Designing a nanobody against a bacterial homing endonuclease LAGLIDADG domain-containing protein

Target sequence: MQINKYLSWTYYMVDDVELDPLKVGKWMLFFNFNDQRTFFDKICEDVVIKKILQQTKCSSRPNPQGQGVAIFYLHIDDKHTHKKIIKYFIENNLIKKTKAGKFYNLSFKLDDQTRAGEYGDDFKAQLKLEEIINLSTGEFLI

Starting nanobody, numbered sequentially along the chain: EVQLVESGGGVVQPGGSLRLSCVASRIIIRNYNMAWYRQTPGNQRDWLATILTSGTALYADSVKGRFTVSRDNAKNTVYLQMNSLRPEDTALYYCRDVDYGYWGQGTLVTVSS

Predicted starting complex, target first:
Amino acid sequence: MQINKYLSWTYYMVDDVELDPLKVGKWMLFFNFNDQRTFFDKICEDVVIKKILQQTKCSSRPNPQGQGVAIFYLHIDDKHTHKKIIKYFIENNLIKKTKAGKFYNLSFKLDDQTRAGEYGDDFKAQLKLEEIINLSTGEFLI
Amino acid sequence: EVQLVESGGGVVQPGGSLRLSCVASRIIIRNYNMAWYRQTPGNQRDWLATILTSGTALYADSVKGRFTVSRDNAKNTVYLQMNSLRPEDTALYYCRDVDYGYWGQGTLVTVSS
């Protein structure tokens, strides 16, 4: 496993990352930087150590609102890996819930910029958490 | 309403051991990621360790291999076993849920040469 620290990001990666730039996207978990950064940094590391994902990264400095973000990379079409990472999030209470007690409907964001703008709003987040789990129960639909 | 009471602090020689306890009330710790933090005067609180709801323990690099976090869900209690203590471990120690902003009074650990 490799760890690369930069001014704005710390990256955690397997030795031979095999992520296709046309398929790769991310789940994102936002957090309070001052209180939670070191914890979410270790979450990003743990996900790679457990071989759930090939690559993650965590903010090394806050945005202007004092937030950090943990970023979890995988291919948008890799249903098995989506199931593994979402199971990890649910088992460890990493997804915030609404007042109604439902999981927030996280968006998976595709990185491929060559498709942005060609199809307008149809190429926004192609995958939502509600396509993977029942947001009320956490039960997998896939 | 939620109360977290840290205990087990004290004065210890370098190389010694202490076990801290954190008893929770009005919250069922089984459902939360429970964490230990410490603070020295004039500094921000540092995250040390978290016991995840899955039972996985995560550690800051500064304490990995020396500290062990655990919990007893039946007693609604979180523990921090601290071994090979150093003078730089002298601090006020706190427990809390990682996502919850409540801080207790803490328990003081002094490692004096």

All structures and binding changes described here are computed predictions, not experimental observations.

1. The first variant makes changes Y32V and S54R in the starting nanobody, our initial template. Binder Tyr32 in CDR1 grazes target Asn93, while Ser54 in CDR2 hydrogen-bonds to target Asn92 through both backbone and side chain. Is the variant stronger, weaker or unchanged as a binder? Prediction: weaker. It has no reliable bound pose. Bulky arginine may disrupt serine's close-range bonds, though losing the tyrosine could also matter.

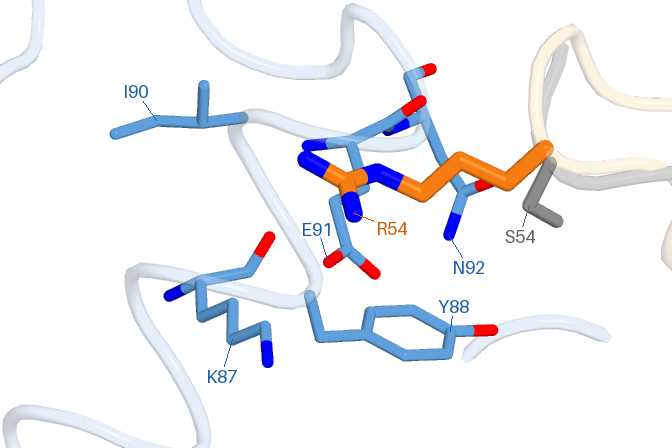
S54R laid onto the template's pose, with the old side chain gray, the new one orange, and target Lys87, Tyr88, Ile90, Glu91 and Asn92 blue. Only one of the repeated predictions is pictured each time, with dashes for its possible hydrogen bonds; the discussion ignores those that don't recur across predictions.

2. L58I and Y59Q alter CDR2, where Leu58 rests against target Phe39, Lys42, Ile43 and Asp46, and binder Tyr59 brushes target Lys42. Is binding preserved, improved or reduced? Prediction: reduced. The new contacts are uncertain. Isoleucine is as hydrophobic as leucine but branches nearer the backbone, so it may fit this target helix less well; its effect cannot be separated from that of Y59Q.

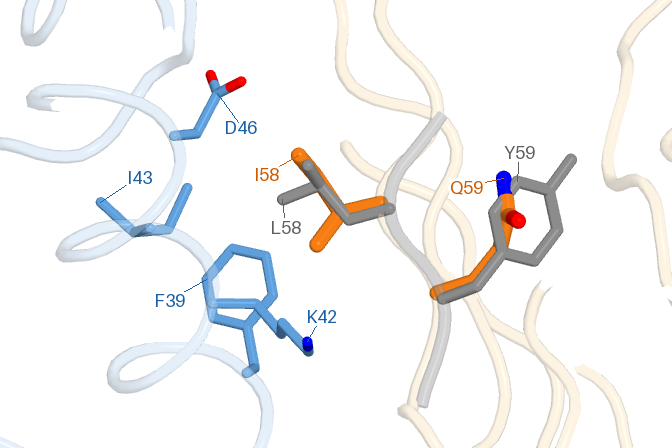
L58I and Y59Q beside target Phe39, Lys42, Ile43 and Asp46.

3. I29V changes a CDR1 residue with no lasting target contact. V98M replaces a CDR3 valine that lies against target Phe39 and hydrogen-bonds through its backbone to target Gln36. Does the pair weaken or strengthen the grip? Prediction: strengthens it greatly, and this variant becomes the template. Binder Val29 makes no steady contact either, and Met98 keeps the packing without the hydrogen bond. Flexible methionine may fit the aromatic ring better, although neither change is tested alone.

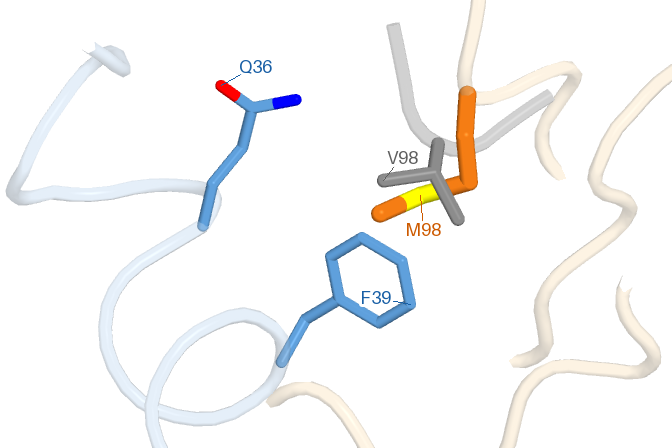
V98M beside target Gln36 and Phe39.

4. L58P and Y59A replace the binder leucine now packed against target Lys42, Ile43 and Asp46, and the tyrosine that skims target Lys42. Does this give a stronger binder, a weaker one or no change? Prediction: a much weaker one. No dependable pose emerges. Proline restricts the backbone and both side chains shrink, which probably disturbs the surface facing the target helix.

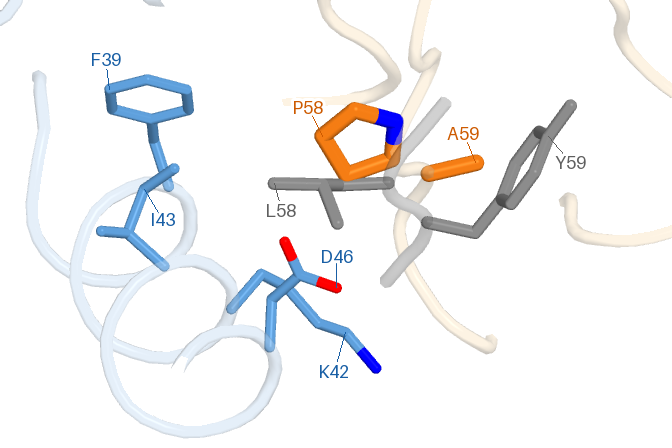
L58P and Y59A with target Phe39, Lys42, Ile43 and Asp46.

5. N33S and R96K affect two polar links: Asn33 in CDR1 hydrogen-bonds to the backbone of target Asn92, and Arg96 in CDR3 forms a salt bridge with target Asp35. Do they preserve, improve or reduce binding? Prediction: reduce it sharply. The variant cannot be placed with confidence. Serine may be too short to reach its partner, and lysine keeps the charge but lacks arginine's broad hydrogen-bonding group.

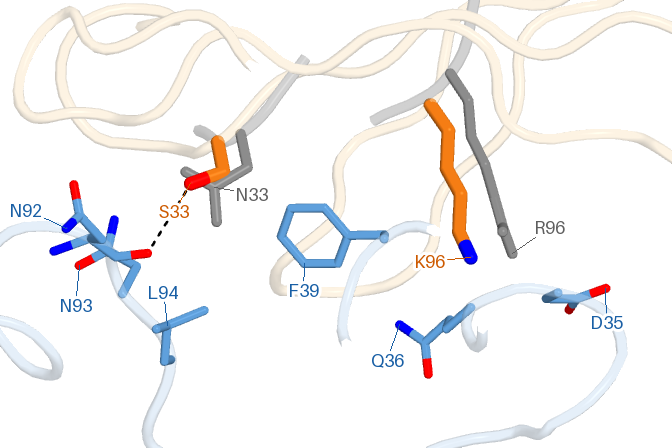
N33S and R96K among target Asp35, Gln36, Phe39 and Asn92.

6. T53V and S54N change neighbors in CDR2. Thr53 hydrogen-bonds to the backbone of target Glu91, and Ser54 bonds to target Asn92. Does the grip tighten or loosen? Prediction: it loosens considerably. The bound arrangement is unresolved. Valine lacks threonine's hydroxyl, and asparagine, though polar, may be too large to reproduce serine's bonding geometry.

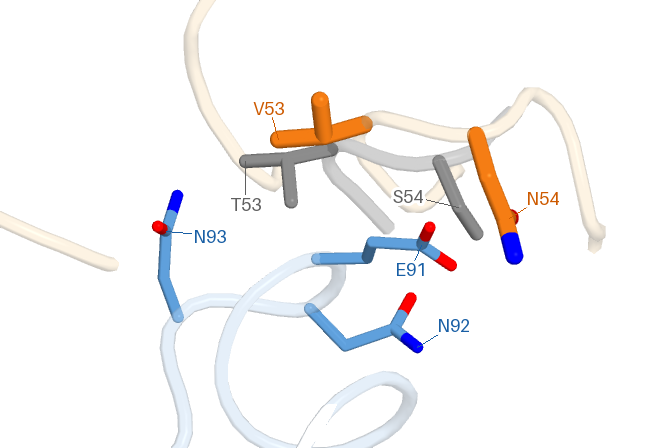
T53V and S54N beside target Glu91, Asn92 and Asn93.

7. T50I and T56S replace two CDR2 threonines. Thr50 sits against target Phe39, and Thr56 lightly touches target Asp46 and Lys50. Which description fits: stronger, weaker or unchanged? Prediction: much weaker. Ile50 still meets target Phe39 and Ser56 grazes target Lys50, but binder Leu52 loses its packing with target Ile43, and Ser54 its backbone bond to target Asn92. The larger isoleucine may nudge the loop out of position.

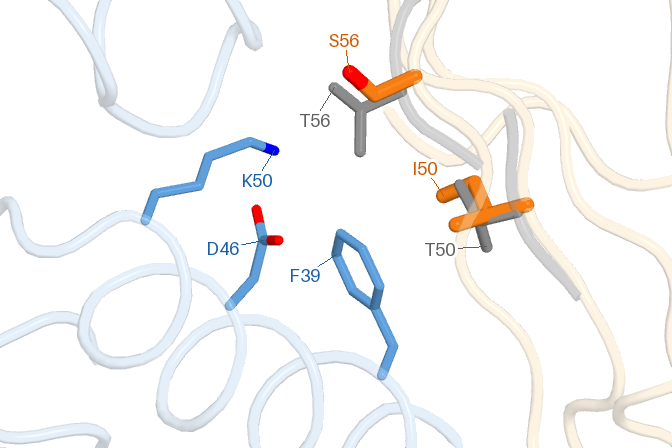
T50I and T56S with target Phe39, Asp46 and Lys50.

8. T53V is now paired with A57L. Binder Thr53 bonds to the backbone of target Glu91, while Ala57, also in CDR2, has no regular target partner. Is binding preserved, improved or reduced? Prediction: improved, and both changes enter the template. Val53 only brushes target Glu91, Asn92 and Asn93, and Leu57 finds no steady partner. Elsewhere, binder Thr56 gains a hydrogen bond to target Lys50, and binder Asp99 packs against target Asn93, so the benefit may be indirect. The contrast with variant 6 casts suspicion on S54N.

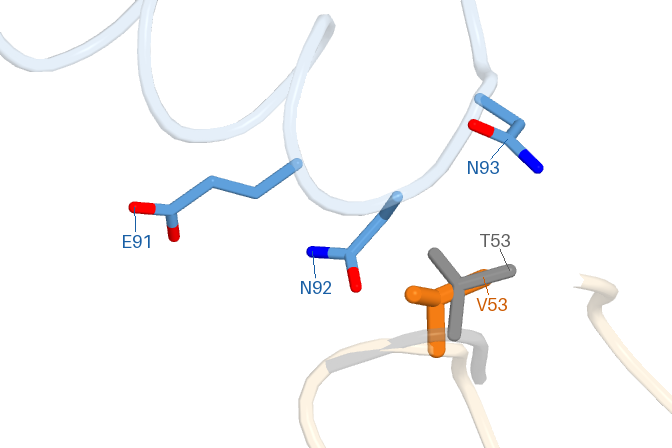
T53V beside target Glu91, Asn92 and Asn93.

9. V53T and M98V restore two starting residues. Binder Val53 skims target Glu91, Asn92 and Asn93, and Met98 leans on target Phe39. Do these reversions weaken or strengthen the hold? Prediction: weaken it greatly. The original hydrogen bonds to target Glu91 and Gln36 return. However, binder Thr56 and Asp99 lose their bonds to target Lys50 and Asn93, and binder Tyr37 stops packing against target Asp35. At least one of Val53 and Met98 therefore seems important, perhaps through how it seats the loops.

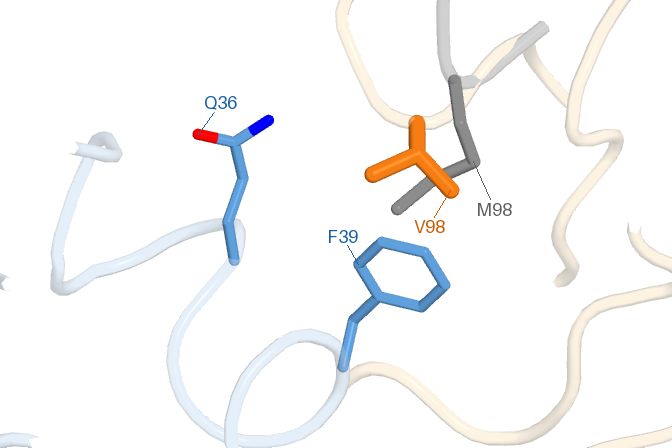
M98V beside target Gln36 and Phe39.

10. S54V and R96K replace the binder serine bonded to target Asn92 and the arginine paired with target Asp35. Is the result a stronger, weaker or equivalent binder? Prediction: a far weaker one. Lys96 keeps the salt bridge, though binder Tyr37 loses its packing there. Val54 rests against target Glu91 and Asn92 without serine's hydrogen bonds. Nonpolar contact seems a poor substitute for those bonds, but lysine may share the blame.

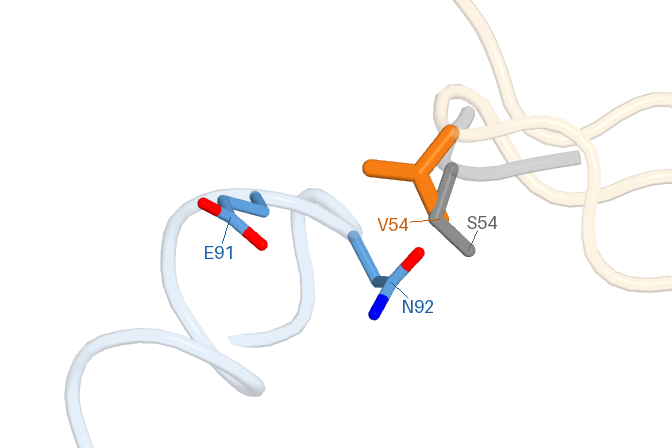
S54V beside target Glu91 and Asn92.

11. N33Y and S54N enlarge two binder residues that hydrogen-bond to target Asn92, with Asn33 reaching its backbone. Is binding maintained, improved or reduced? Prediction: greatly reduced. No trustworthy pose is available to show new contacts. A plausible reason is crowding, since larger side chains could keep the bonding groups from approaching closely.

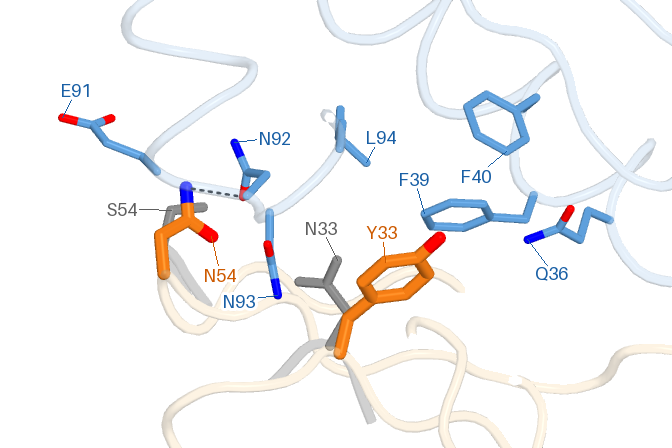
N33Y and S54N among target Gln36, Phe39, Glu91, Asn92 and Asn93.

12. M98I and D99M alter CDR3, where Met98 contacts target Phe39 and Asp99 both packs against and hydrogen-bonds to target Asn93. Do they strengthen or weaken the grip? Prediction: weaken it substantially. Ile98 meets target Phe39 and bonds through its backbone to target Gln36, as valine does. Met99 now lies against target Phe40 and Leu94, and binder Tyr100 against target Lys96. These additions apparently fail to offset losing the aspartate's bond, methionine's fit at position 98, or both.

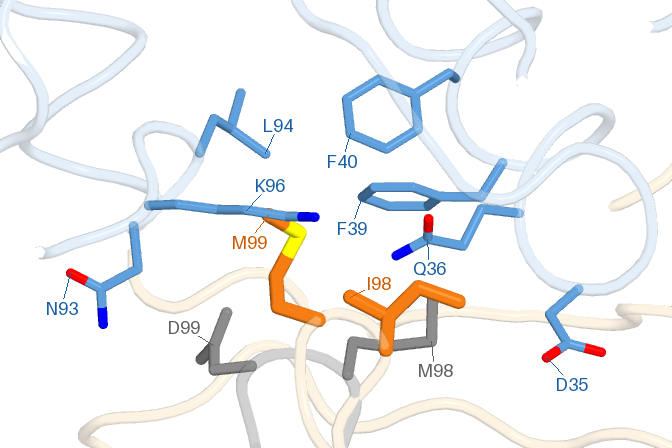
M98I and D99M among target Gln36, Phe39, Phe40, Asn93, Leu94 and Lys96.

13. V53P and Y100R change binder Val53, which grazes target Glu91, Asn92 and Asn93, and CDR3 residue Tyr100, which has no persistent target contact. Stronger binder, weaker binder or no change? Prediction: stronger, and the template takes both changes. Pro53 packs against target Asn92 and binder Ser54 against target Glu91, while Arg100 has no steady partner. Binder Tyr37 loses packing with target Asp35, as does Leu52 with target Phe39 and Ile43. Proline may hold CDR2 in a useful shape, though arginine could contribute indirectly.

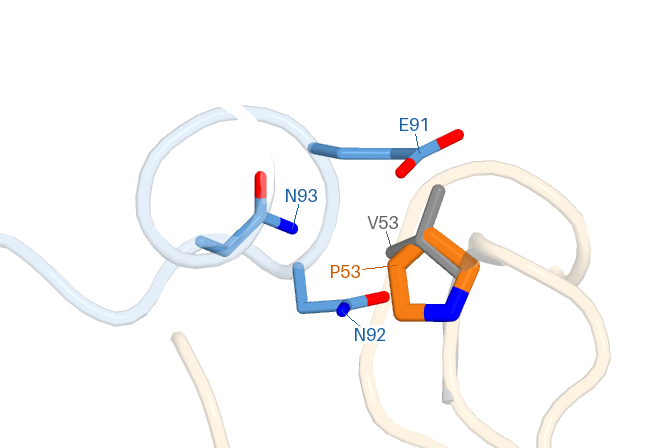
V53P beside target Glu91, Asn92 and Asn93.

14. L58R and R96Y replace the binder leucine covering target Phe39, Lys42, Ile43 and Asp46, and the arginine bridging to target Asp35. Is binding preserved, improved or reduced? Prediction: severely reduced. The variant's position on the target is uncertain. Tyrosine cannot form the salt bridge, and arginine at position 58 would bring a charge onto a partly hydrophobic patch beside target Lys42. Either could be costly.

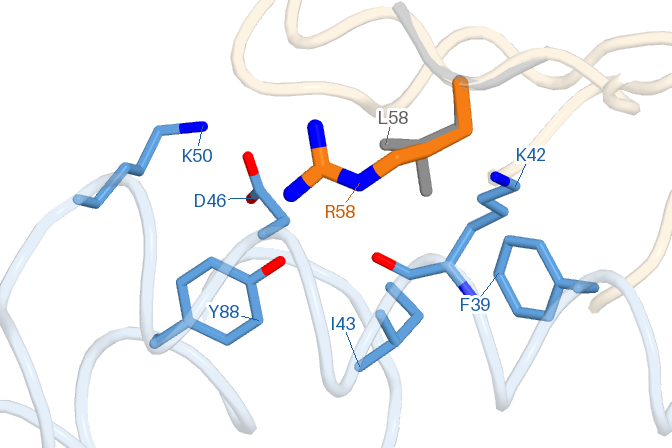
L58R laid onto the template's pose, with target Phe39, Lys42, Ile43, Asp46, Lys50 and Tyr88.

15. L52A and M98Y shrink one binder side chain and enlarge another. Leu52 in CDR2 rests on target Asn92, and Met98 on target Phe39. Does the hold become firmer or looser? Prediction: much looser. No convincing pose is found. Alanine may leave a gap, while tyrosine's rigid ring may not fit where methionine can bend.

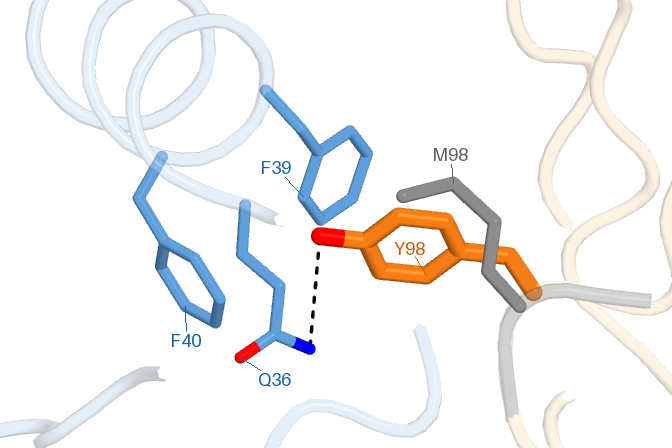
M98Y beside target Gln36, Phe39 and Phe40.

16. L52F and R96S replace binder Leu52, packed against target Asn92, and Arg96, the charged partner of target Asp35. Is this binder stronger, weaker or the same? Prediction: far weaker. Phe52 reaches target Phe39 as well as Asn92, but Ser96 makes no lasting contact. Binder Pro53 and Ser54 lose their packing, and Ser54 also its backbone bond to target Asn92. The missing salt bridge and a displaced CDR2 may both contribute.

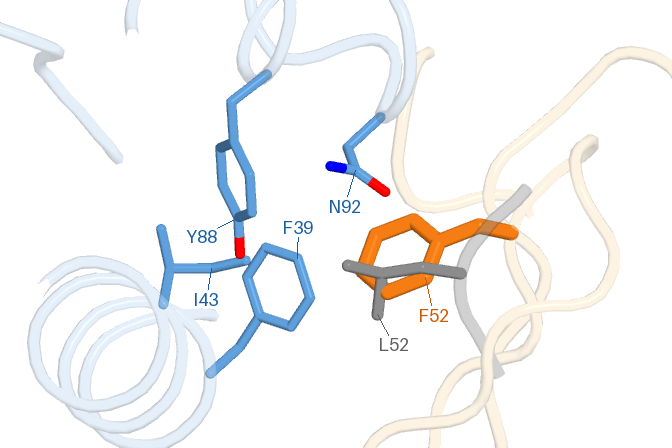
L52F among target Phe39, Ile43, Tyr88 and Asn92.

The best design overall is variant 13, which carries I29V, T53P, A57L, V98M and Y100R relative to the start. It is predicted to bind far better than the starting nanobody, and its interface is modelled with confidence.

Final sequence: EVQLVESGGGVVQPGGSLRLSCVASRIIVRNYNMAWYRQTPGNQRDWLATILPSGTLLYADSVKGRFTVSRDNAKNTVYLQMNSLRPEDTALYYCRDMDRGYWGQGTLVTVSS

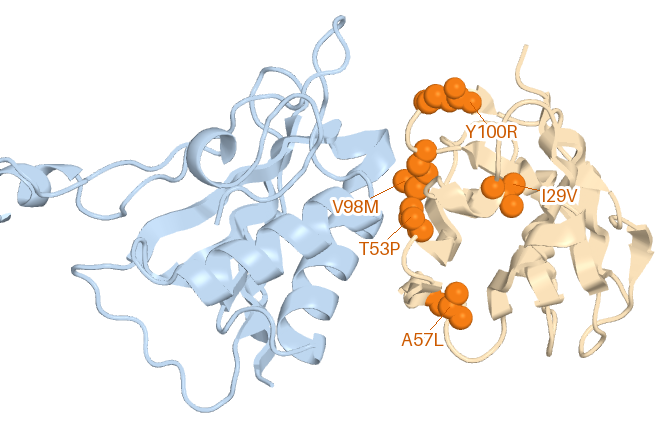
The final complex, with the target pale blue, the binder pale orange and the side chains that differ from the start as orange spheres.

The predictions favor a binder that covers the target helix around Phe39, Lys42 and Ile43 with well-fitted, mostly nonpolar side chains: framework Trp47, compact Thr50, Leu58 and flexible Met98. Polar links surround this patch. Binder Arg96 and Asp61 form salt bridges with target Asp35 and Lys42, while binder Tyr37 and Thr56 hydrogen-bond to the target's Asp35 backbone and Lys50.

Against target Glu91 to Asn93, the predictions favor small hydrogen-bonding partners, namely binder Asn33, Ser54, Asp99 and the backbone of Asn31, with Leu52 and Pro53 supplying packing. Position 53 does not appear to need a hydrogen bond. Binder Val29, Leu57 and Arg100 make no steady contact, and their individual value is unknown.

The predictions argue against enlarging binder Ser54, replacing Asn33, Leu58 or Arg96 even conservatively, and putting a branched or aromatic residue at position 98. Because every variant pairs two changes, these cautions are inferences, best supported where different replacements at one position all accompany weaker predicted binding.